Mutating a nanobody against an integron gene cassette protein

A glutamate, the very last residue of the target sequence, gives this site an acidic end point just beyond a helix bearing nonpolar side chains. The target was a bacterial integron gene cassette protein and the binder a nanobody (VHH). All structures and binding outcomes here are computational predictions, not experimental measurements.

Target sequence: MTDTPLNPDAVHDRESFIRFVEALIRDREQAENLERDHPEMYRWGGANEWQNGSISSFLDCALAGAEAQDDWGVAQGPSWRDLAVFLFLGKIYE

Starting nanobody sequence: EVQLVESGGGLVQPGGSLRLSCAASGSPFIPLASAWYRQAPGKGRELVAGIKGNRGTNYADSVKGRFTISRDNAKNTLYLQMNSLRPEDTAVYYCAFRIFNLDTATVELYWGQGTLVTVSS

A model of the two together, with the target as the first chain:
């Protein structure tokens, strides 16, 4: 059963950010369960399009994705959307 | 909207070389993975080479040592240097870009139109 689609573009306040992070947690847990239960199927890649399965690779790629954006860090403080995009790039940046 | 345009294909004798280019243009995006695929007449499309921003390159066994993939992120252009070409390399070559669309916060996949490489003995 697929969870609610992850949508960082819909994040604009505290409540939507909390919901986004909760969805990301469930998505990671589901991916881990699939990978554990079907190791040959996911030998070369993570379930649910996860590109980064360790904490260090997730953080490294979130940062790399942020730094690939020309205007990252230029504006006054990050928006709630910016925080969600940062985390999402940790999942999908490769 | 992002558009991919391949160039550099053509007719070459065995042992020759070609360099393919794939230029990406359009809406603002972050390039994720990029790759070259090929499709020979009567066969399925196969991965030739891939490149990732922070994870290096990978190659099909049949082209290792002969082909080199590279990407110029300042120009958003993907390259494939093909050396020591063989008749079995004859195919239509397609570039593909996975990108993160900065406006919609979505991952999108784009394909080029294809460029024909013919290696004739």
């Amino acid at each position: 059963m697929t969870d609610t689609p992850l949508n960082p573009d819909a994040v604009h306040d505290r409540e939507s950010f909390i919901r986004f992070v909760e969805a990301l947690i469930r998505d990671r847990e589901q991916a881990e369960n699939l990978e554990r239960d079907h190791p040959e199927m996911y030998r070369w890649g993570g379930a649910n399009e996860w590109q980064n399965g360790s904490i260090s690779s997730f953080l490294d790629c979130a940062l790399a994705g942020a730094e690939a954006q020309d205007d990252w860090g230029v504006a006054q403080g990050p928006s709630w959307r910016d925080l969600a995009v940062f985390l999402f790039l940790g999942k999908i940046y490769e | 909207e992002v558009q991919l345009v391949e160039s550099g294909g053509g007719l070459v004798q065995p042992g020759g070389s070609l360099r393919l280019s794939c230029a990406a243009s359009g809406s603002p995006f972050i390039p994720l993975a990029s790759a070259w695929y090929r499709q020979a007449p009567g066969k399925g499309r196969e991965l030739v080479a891939g490149i990732k921003g922070n994870r290096g390159t990978n190659y099909a066994d049949s082209v290792k040592g002969r082909f080199t993939i590279s990407r110029d992120n300042a120009k958003n252009t993907l390259y494939l240097q093909m050396n020591s070409l063989r008749p079995e390399d004859t195919a239509v070559y397609y570039c593909a870009f996975r990108i993160f669309n900065l406006d919609t916060a979505t991952v999108e996949l784009y394909w080029g139109q294809g460029t024909l490489v013919t290696v004739s003995s």

Residues are numbered sequentially along each chain, not by an antibody scheme. Initially, the nanobody's CDR1 placed Ile30 against the target's Ala68, Gln69, Leu89 and Tyr93, and Leu32 against Ile92 and Tyr93. Lys52 of CDR2 formed a salt bridge with the terminal Glu94. In CDR3, Phe100 covered the target's Val85, Phe88, Leu89 and Ile92, while Leu102 lay against Gln69 and made a backbone hydrogen bond to Arg81. Every mutation was in the nanobody, and each design was compared with the parent sequence, meaning the best one up to that point.

(1) The design p.Ile30Val + p.Ala33Gly + p.Arg55Asn + p.Ala105Trp ranked lower, and the parent sequence stayed. No reliable binding arrangement emerged. Valine shortened the side chain that had reached the target's Leu89 and Tyr93, and tryptophan put a large ring where alanine had met Pro8 and Asp9. Either could have spoiled the fit, as could the changes at 33 and 55, which had only grazed the target's Glu94.

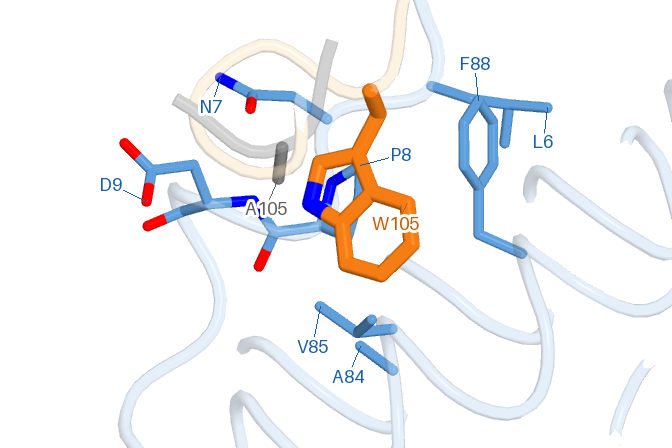
Nanobody p.Ala105Trp, overlaid on the parent's pose near target Pro8, Asp9, Val85 and Phe88, with the old side chain gray, the new one orange and target residues blue. Here and below, any dashes link polar atoms that lie close in one sampled model; the text counts only contacts that most of the models share.

(2) With p.Gly53Asn in CDR2, the modelled interaction got stronger. Glycine had scarcely reached the target's Glu94. Asparagine lay against the target's Tyr93, hydrogen-bonded to it, and made a main-chain hydrogen bond with Glu94. A small amide probably suited this spot because tyrosine offers both a surface to rest on and polar partners. This design became the parent sequence.

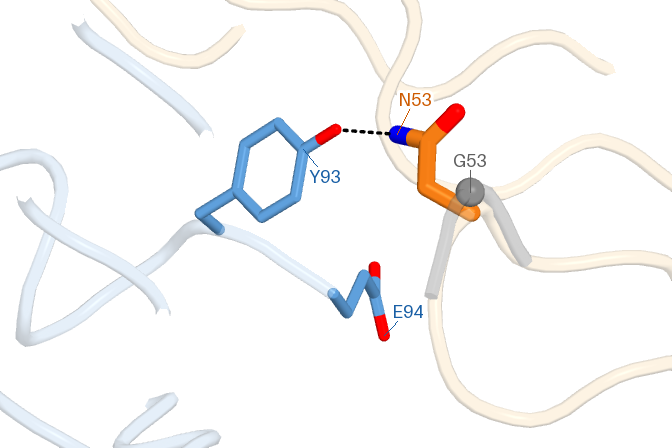
Nanobody p.Gly53Asn beside target Tyr93 and Glu94.

(3) The design p.Leu32Ile + p.Phe100Arg + p.Asp103Glu + p.Thr104Lys ranked far worse and was dropped. The model could not place it with confidence. Arginine brought a charge to the nonpolar patch of target Val85, Phe88, Leu89 and Ile92, a plausible penalty. However, position 32, beside the target's Ile92, and positions 103 and 104, near its Arg81, changed too.

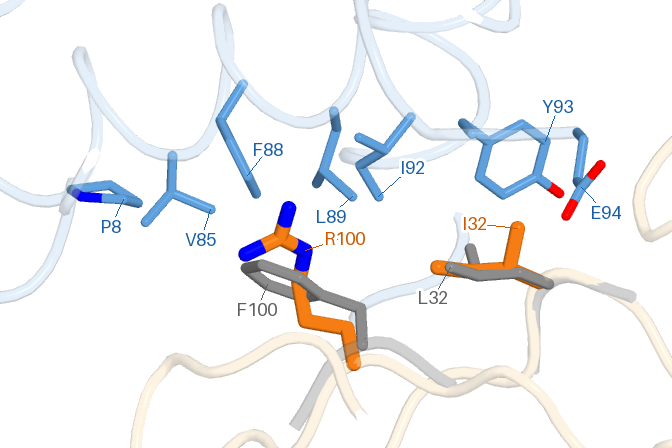
Nanobody p.Phe100Arg and p.Leu32Ile, overlaid on the parent's pose near target Phe88, Leu89, Ile92 and Tyr93.

(4) The pair p.Ala33Gly + p.Asn53Thr was less likely to bind, by the model, and was not kept. Threonine preserved the packing on the target's Tyr93 and the main-chain bond with Glu94, but lost the hydrogen bond to Tyr93, perhaps for lack of reach. Glycine gave up most of alanine's contact with Glu94, and the salt bridge from nanobody Lys52 disappeared. The two mutations' effects could not be separated.

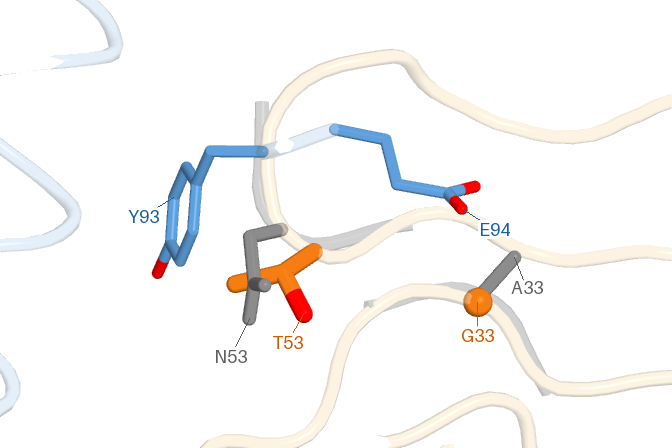
Nanobody p.Asn53Thr and p.Ala33Gly near target Tyr93 and Glu94.

(5) For p.Arg55Met + p.Arg98His + p.Phe100Arg + p.Leu102Tyr, the ranking fell far below that of the parent sequence, which was retained. The complex was too uncertain to interpret. Previously, nanobody Arg55 had hydrogen-bonded to the backbone of the target's Gln51, and Arg98 had formed a salt bridge with Glu49. Methionine and the shorter, mostly neutral histidine were unlikely substitutes, and the nonpolar contacts of Phe100 and Leu102 were altered as well.

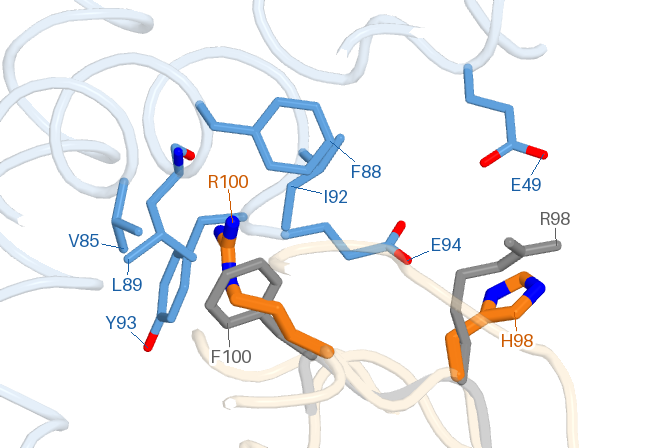
Nanobody p.Arg98His and p.Phe100Arg, overlaid on the parent's pose near target Glu49, Phe88 and Glu94.

(6) The mutation p.Asn54Glu left the ranking about the same, so the parent sequence stood. Where asparagine had made only glancing contacts, glutamate rested on the target's Tyr93 and Glu94 and formed a main-chain bond with Glu94. It also approached the like-charged target Asp60, while nanobody Ile30 lost contact with Leu89, and Leu32 with Glu94. Gains and losses seemed to cancel.

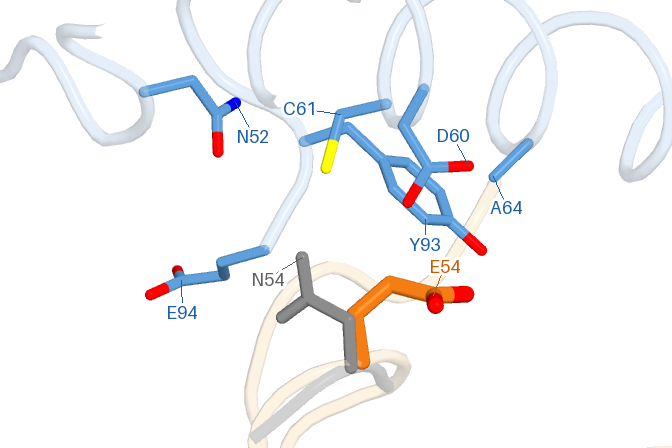
Nanobody p.Asn54Glu among target Asp60, Cys61, Tyr93 and Glu94.

(7) With p.Leu32Val in CDR1, the modelled interaction got much weaker, and leucine was retained. Valine still met the target's Ile92 and Tyr93, but no longer Glu94. Nanobody Ile30 also left the target's Leu89, and the Lys52 salt bridge broke. In these surroundings, the shorter, branched side chain may have unsettled the neighbouring contacts.

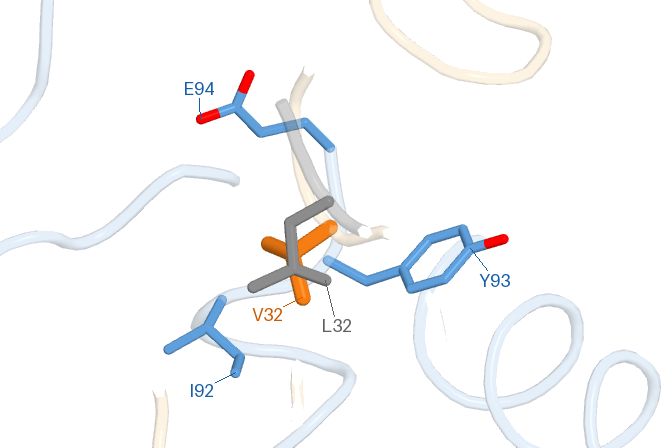
Nanobody p.Leu32Val against target Ile92, Tyr93 and Glu94.

(8) The design p.Asn54Glu + p.Leu109Tyr ranked higher and became the parent sequence. Glu54 behaved as in design 6. In CDR3, Leu109 had made no lasting contact, whereas tyrosine, with its hydroxyl, hydrogen-bonded to the target's Glu49. Nanobody Arg98 gained a bond to the backbone of the target's Ile92, although Ile30 and Leu32 shed some packing. Since Glu54 alone had made little difference, the gain probably came from Tyr109, by itself or in partnership with Glu54.

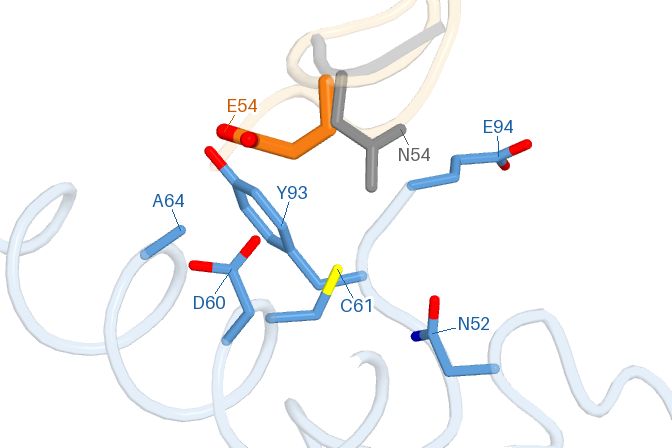
Nanobody p.Asn54Glu near target Asn52, Asp60, Tyr93 and Glu94.

(9) In the new parent sequence, p.Leu32Val ranked worse and was set aside. Valine kept leucine's contacts with the target's Ile92 and Tyr93 and added Glu94, while nanobody Glu54 gained the target's Ala64. These contacts did not explain the decline.

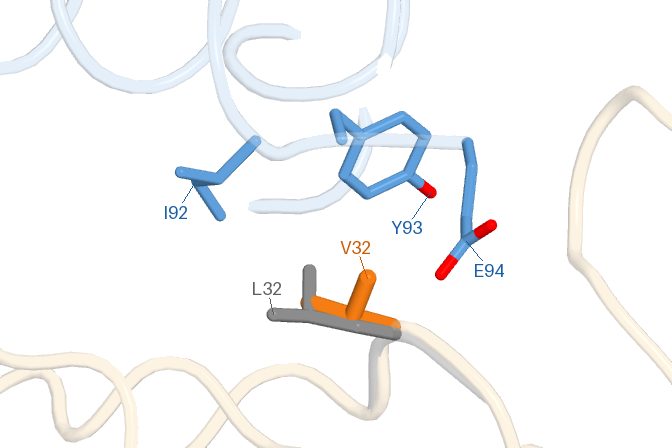
Nanobody p.Leu32Val beside target Ile92, Tyr93 and Glu94.

(10) The design p.Glu54Pro + p.Phe100Tyr + p.Leu102Phe + p.Asp103Tyr was far less likely to bind, by the model, and was discarded. Its position on the target was uncertain. Proline restricted the backbone where Glu54 had bonded with the target's Glu94. Tyr100 brought a hydroxyl to the nonpolar patch, and the rings at 102 and 103 may have crowded the target's Gln69 and Arg81. No single cause could be assigned.

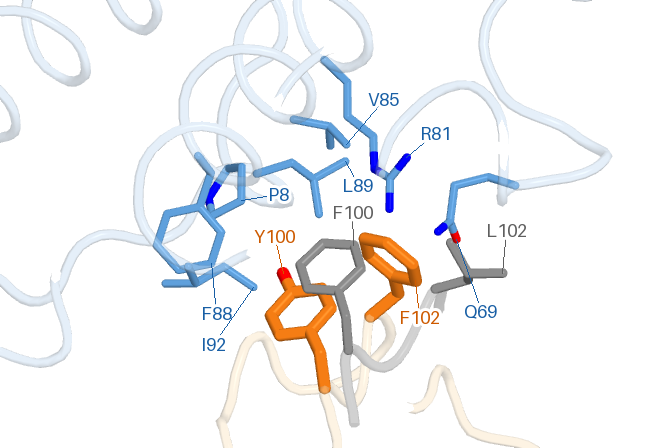
Nanobody p.Phe100Tyr and p.Leu102Phe near target Gln69, Arg81, Val85 and Phe88.

(11) The modelled interaction got weaker with p.Asn53His, so asparagine stayed. Histidine likewise lay against the target's Tyr93 and hydrogen-bonded to it, and nanobody Ile30 even regained contact with that tyrosine. The contacts therefore offered no clear reason for the result.

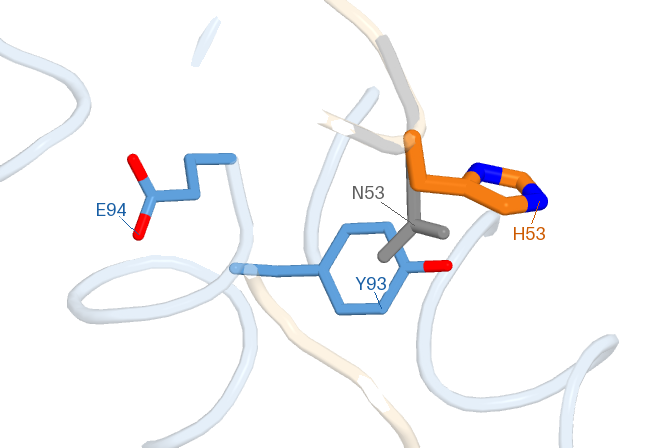
Nanobody p.Asn53His beside target Tyr93 and Glu94.

(12) The combination p.Lys52Tyr + p.Arg55Thr + p.Ala105Gly + p.Val107Pro ranked far lower and was not carried forward. No dependable complex was predicted. CDR2 lost the charge that had paired with the target's Glu94 and the long arginine that had bonded to Gln51 and Asn52. Glycine and proline may also have reshaped CDR3, where Ala105 had met the target's Pro8 and Asp9, and Val107 its Phe88 and Ile92.

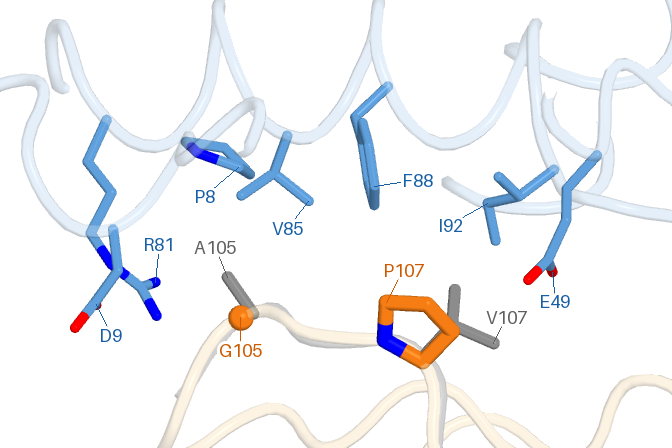
Nanobody p.Ala105Gly and p.Val107Pro, overlaid on the parent's pose near target Pro8, Asp9, Phe88 and Ile92.

(13) With p.Ile30Leu + p.Ala33Ser + p.Glu54Asn + p.Gly56Ala, the modelled interaction got much weaker, leaving the parent sequence in place. Leu30 added contacts with the target's Leu89 and Tyr93, but Ser33 only brushed Glu94, and Asn54 kept its main-chain bond without glutamate's packing. Position 56 still made no lasting contact. The Lys52 salt bridge and the Arg55 hydrogen bonds vanished, suggesting that a loosened CDR2 outweighed the extra CDR1 packing.

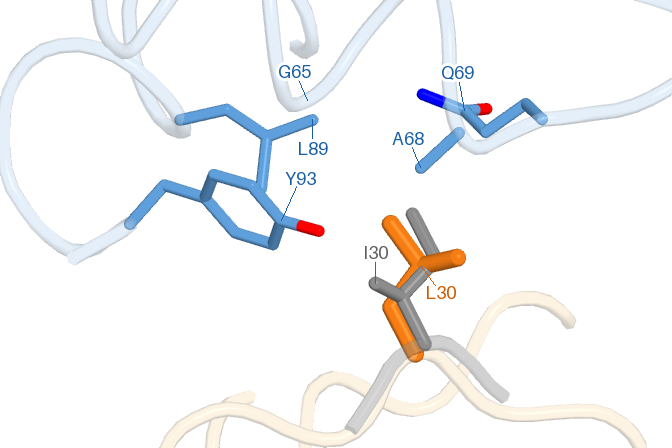
Nanobody p.Ile30Leu among target Ala68, Gln69, Leu89 and Tyr93.

(14) The mutation p.Ala105Tyr ranked lower, and alanine was retained. Tyrosine kept the contacts with the target's Pro8 and Asp9 and extended to Arg81 and Val85, while nanobody Glu54 gained the target's Cys61. However, Leu102 lost its backbone hydrogen bond to Arg81. The ring may have won its extra surface by displacing a neighbouring part of CDR3.

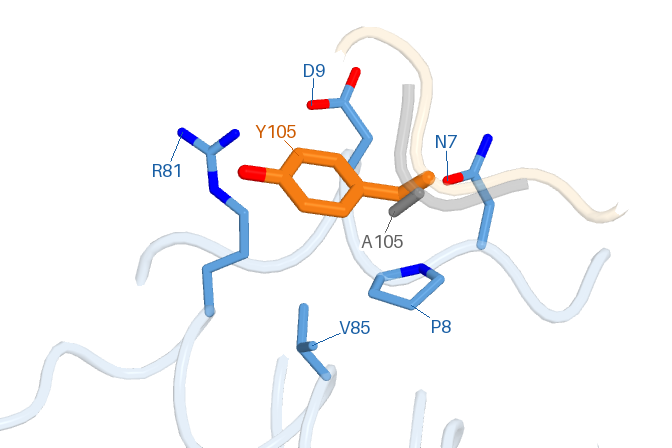
Nanobody p.Ala105Tyr near target Pro8, Asp9, Arg81 and Val85.

(15) The design p.Asn53Phe + p.Arg55Gln + p.Thr104Gly + p.Ala105Gly ranked far worse and was dropped. The model settled on no convincing orientation. Phenylalanine had no polar group to bond with the target's Tyr93, and glutamine lacked the length and charge of the arginine that had reached Gln51 and Asn52. Adjacent glycines may also have made CDR3 too flexible near the target's Pro8 and Asp9.

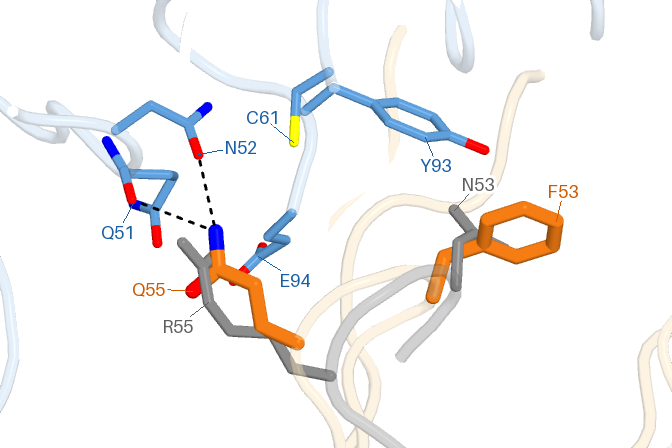
Nanobody p.Arg55Gln and p.Asn53Phe near target Gln51, Asn52 and Tyr93.

(16) The design p.Pro31Val + p.Leu32Val + p.Ala33Gly + p.Asn58Lys was more likely to bind, by the model, and became the parent sequence. The nanobody shifted on the target. Val32 kept the contacts with target Ile92 and Tyr93 and gained a main-chain bond with Glu94; Val31 and Gly33 touched the target only lightly, and Ile30 regained Leu89. Lys58 laid its long chain on the target's Trp44, which Asn58 had not reached. Lys52 also engaged Trp44, giving up its salt bridge, and Asn53 left Tyr93. Val32 had ranked lower alone, so its value apparently depended on its companions, perhaps because removing proline and adding glycine let CDR1 rearrange.

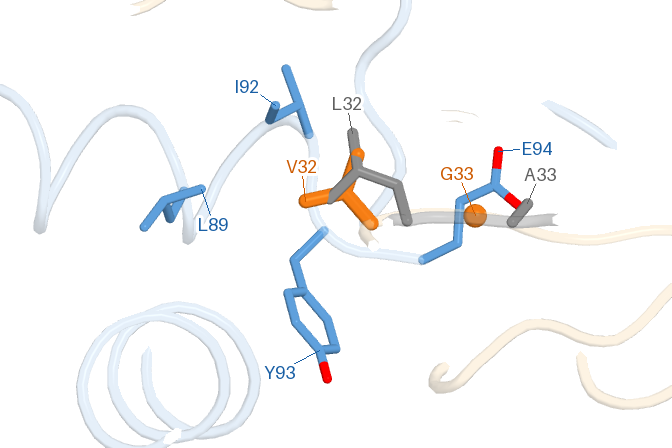
Nanobody p.Leu32Val and p.Ala33Gly near target Leu89, Ile92, Tyr93 and Glu94.

(17) For p.Lys58Tyr + p.Thr104Glu, the modelled interaction got weaker, and neither mutation was kept. Tyrosine rested on the target's Trp44 as lysine had, and glutamate, like threonine, only skimmed Asp9 and Arg81. Nanobody Ala105 lost contact with the target's Pro8. Removing a positive charge and adding a negative one may have suited this acidic target poorly, though neither was tested alone.

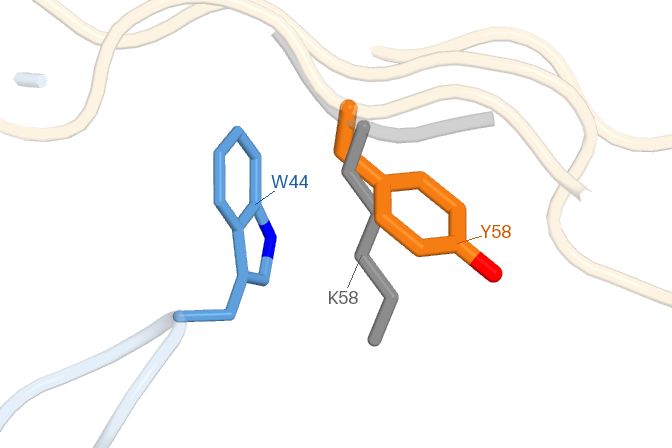
Nanobody p.Lys58Tyr against target Trp44.

(18) The mutation p.Arg98Leu ranked far lower, so arginine remained. The variant could not be positioned reliably. Arg98, in CDR3, had formed salt bridges with the target's Glu49 and Glu94 and hydrogen-bonded to the backbone of Ile92. Leucine could supply neither the charge nor the hydrogen-bond donors. As the only change, it gave strong evidence that the predicted interface depended on this arginine.

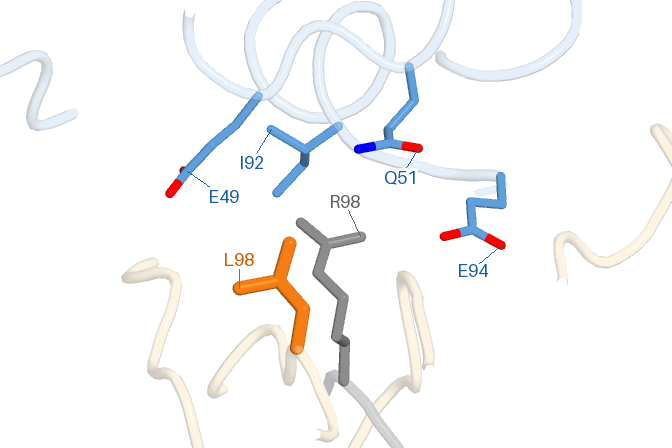
Nanobody p.Arg98Leu near target Glu49, Gln51, Ile92 and Glu94.

(19) The design p.Gly56Arg + p.Thr57Phe + p.Phe100Ala + p.Tyr109Phe was much less likely to bind, by the model, and the parent sequence stood. No trustworthy arrangement was found. Alanine removed the ring covering the target's Val85, Phe88 and Leu89, a likely cost. Bulky residues also replaced small ones at the edge of the target's Trp44, and position 109 lost its hydroxyl, although by then it hardly reached Glu49.

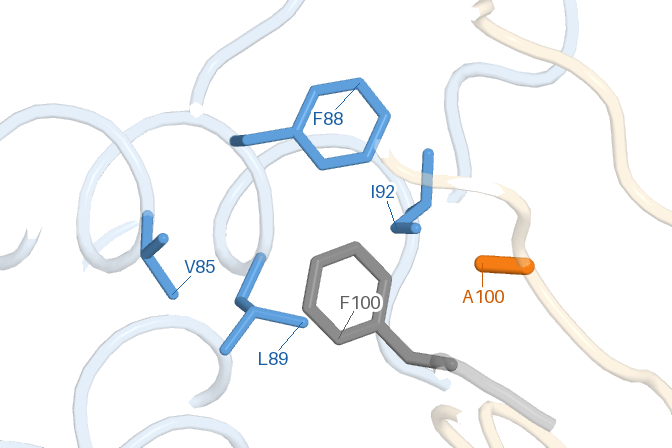
Nanobody p.Phe100Ala beside target Val85, Phe88, Leu89 and Ile92.

Design 16 was the best overall, ranking far higher than the start, with a confidently predicted interface. It carried p.Pro31Val + p.Leu32Val + p.Ala33Gly + p.Gly53Asn + p.Asn54Glu + p.Asn58Lys + p.Leu109Tyr.

Final nanobody sequence: EVQLVESGGGLVQPGGSLRLSCAASGSPFIVVGSAWYRQAPGKGRELVAGIKNERGTKYADSVKGRFTISRDNAKNTLYLQMNSLRPEDTAVYYCAFRIFNLDTATVEYYWGQGTLVTVSS

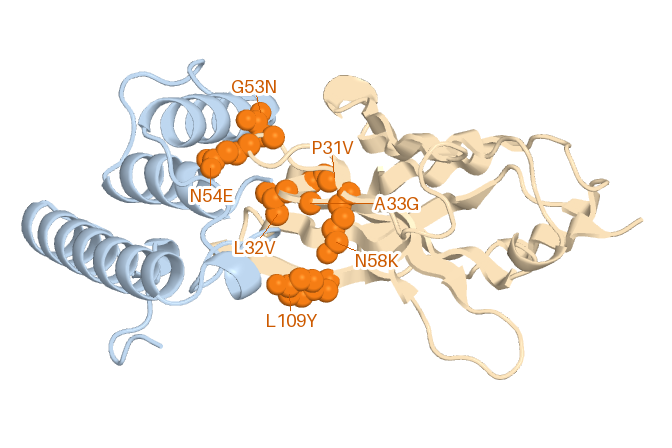
The final complex, with the target pale blue, the nanobody pale orange and side chains that differ from the start as orange spheres.

Above all, the predictions favored a nanobody that surrounded the target's terminal Glu94. Arg98 supplied a long, positive side chain between that residue and the target's Glu49, while the main chains of Val32 and Asn53, and framework Arg71, bonded to Glu94's backbone. On the target's helices, the predictions favored nonpolar cover: Phe100 on Val85, Phe88 and Leu89, Ile30 on Ala68, Gln69 and Leu89, and Val32 on Ile92 and Tyr93. Leu102 and Asp103 added backbone bonds to the target's Arg81, with a small Ala105 nearby. The target's loop around Trp44 took long, basic side chains from Lys52, Arg55 and Lys58, while nanobody Glu54 bonded to the backbone of target Gly53 and Ser54.

The predictions disfavored leucine at nanobody position 98, a large ring at 105, histidine at 53, and valine at 32 without its accompanying mutations. Every design that replaced Phe100 or Arg55 also ranked lower, though always with other changes present. Extra contact alone was no guide: the favored designs combined nonpolar cover on the helices with hydrogen bonds and positive charge around the target's acidic end.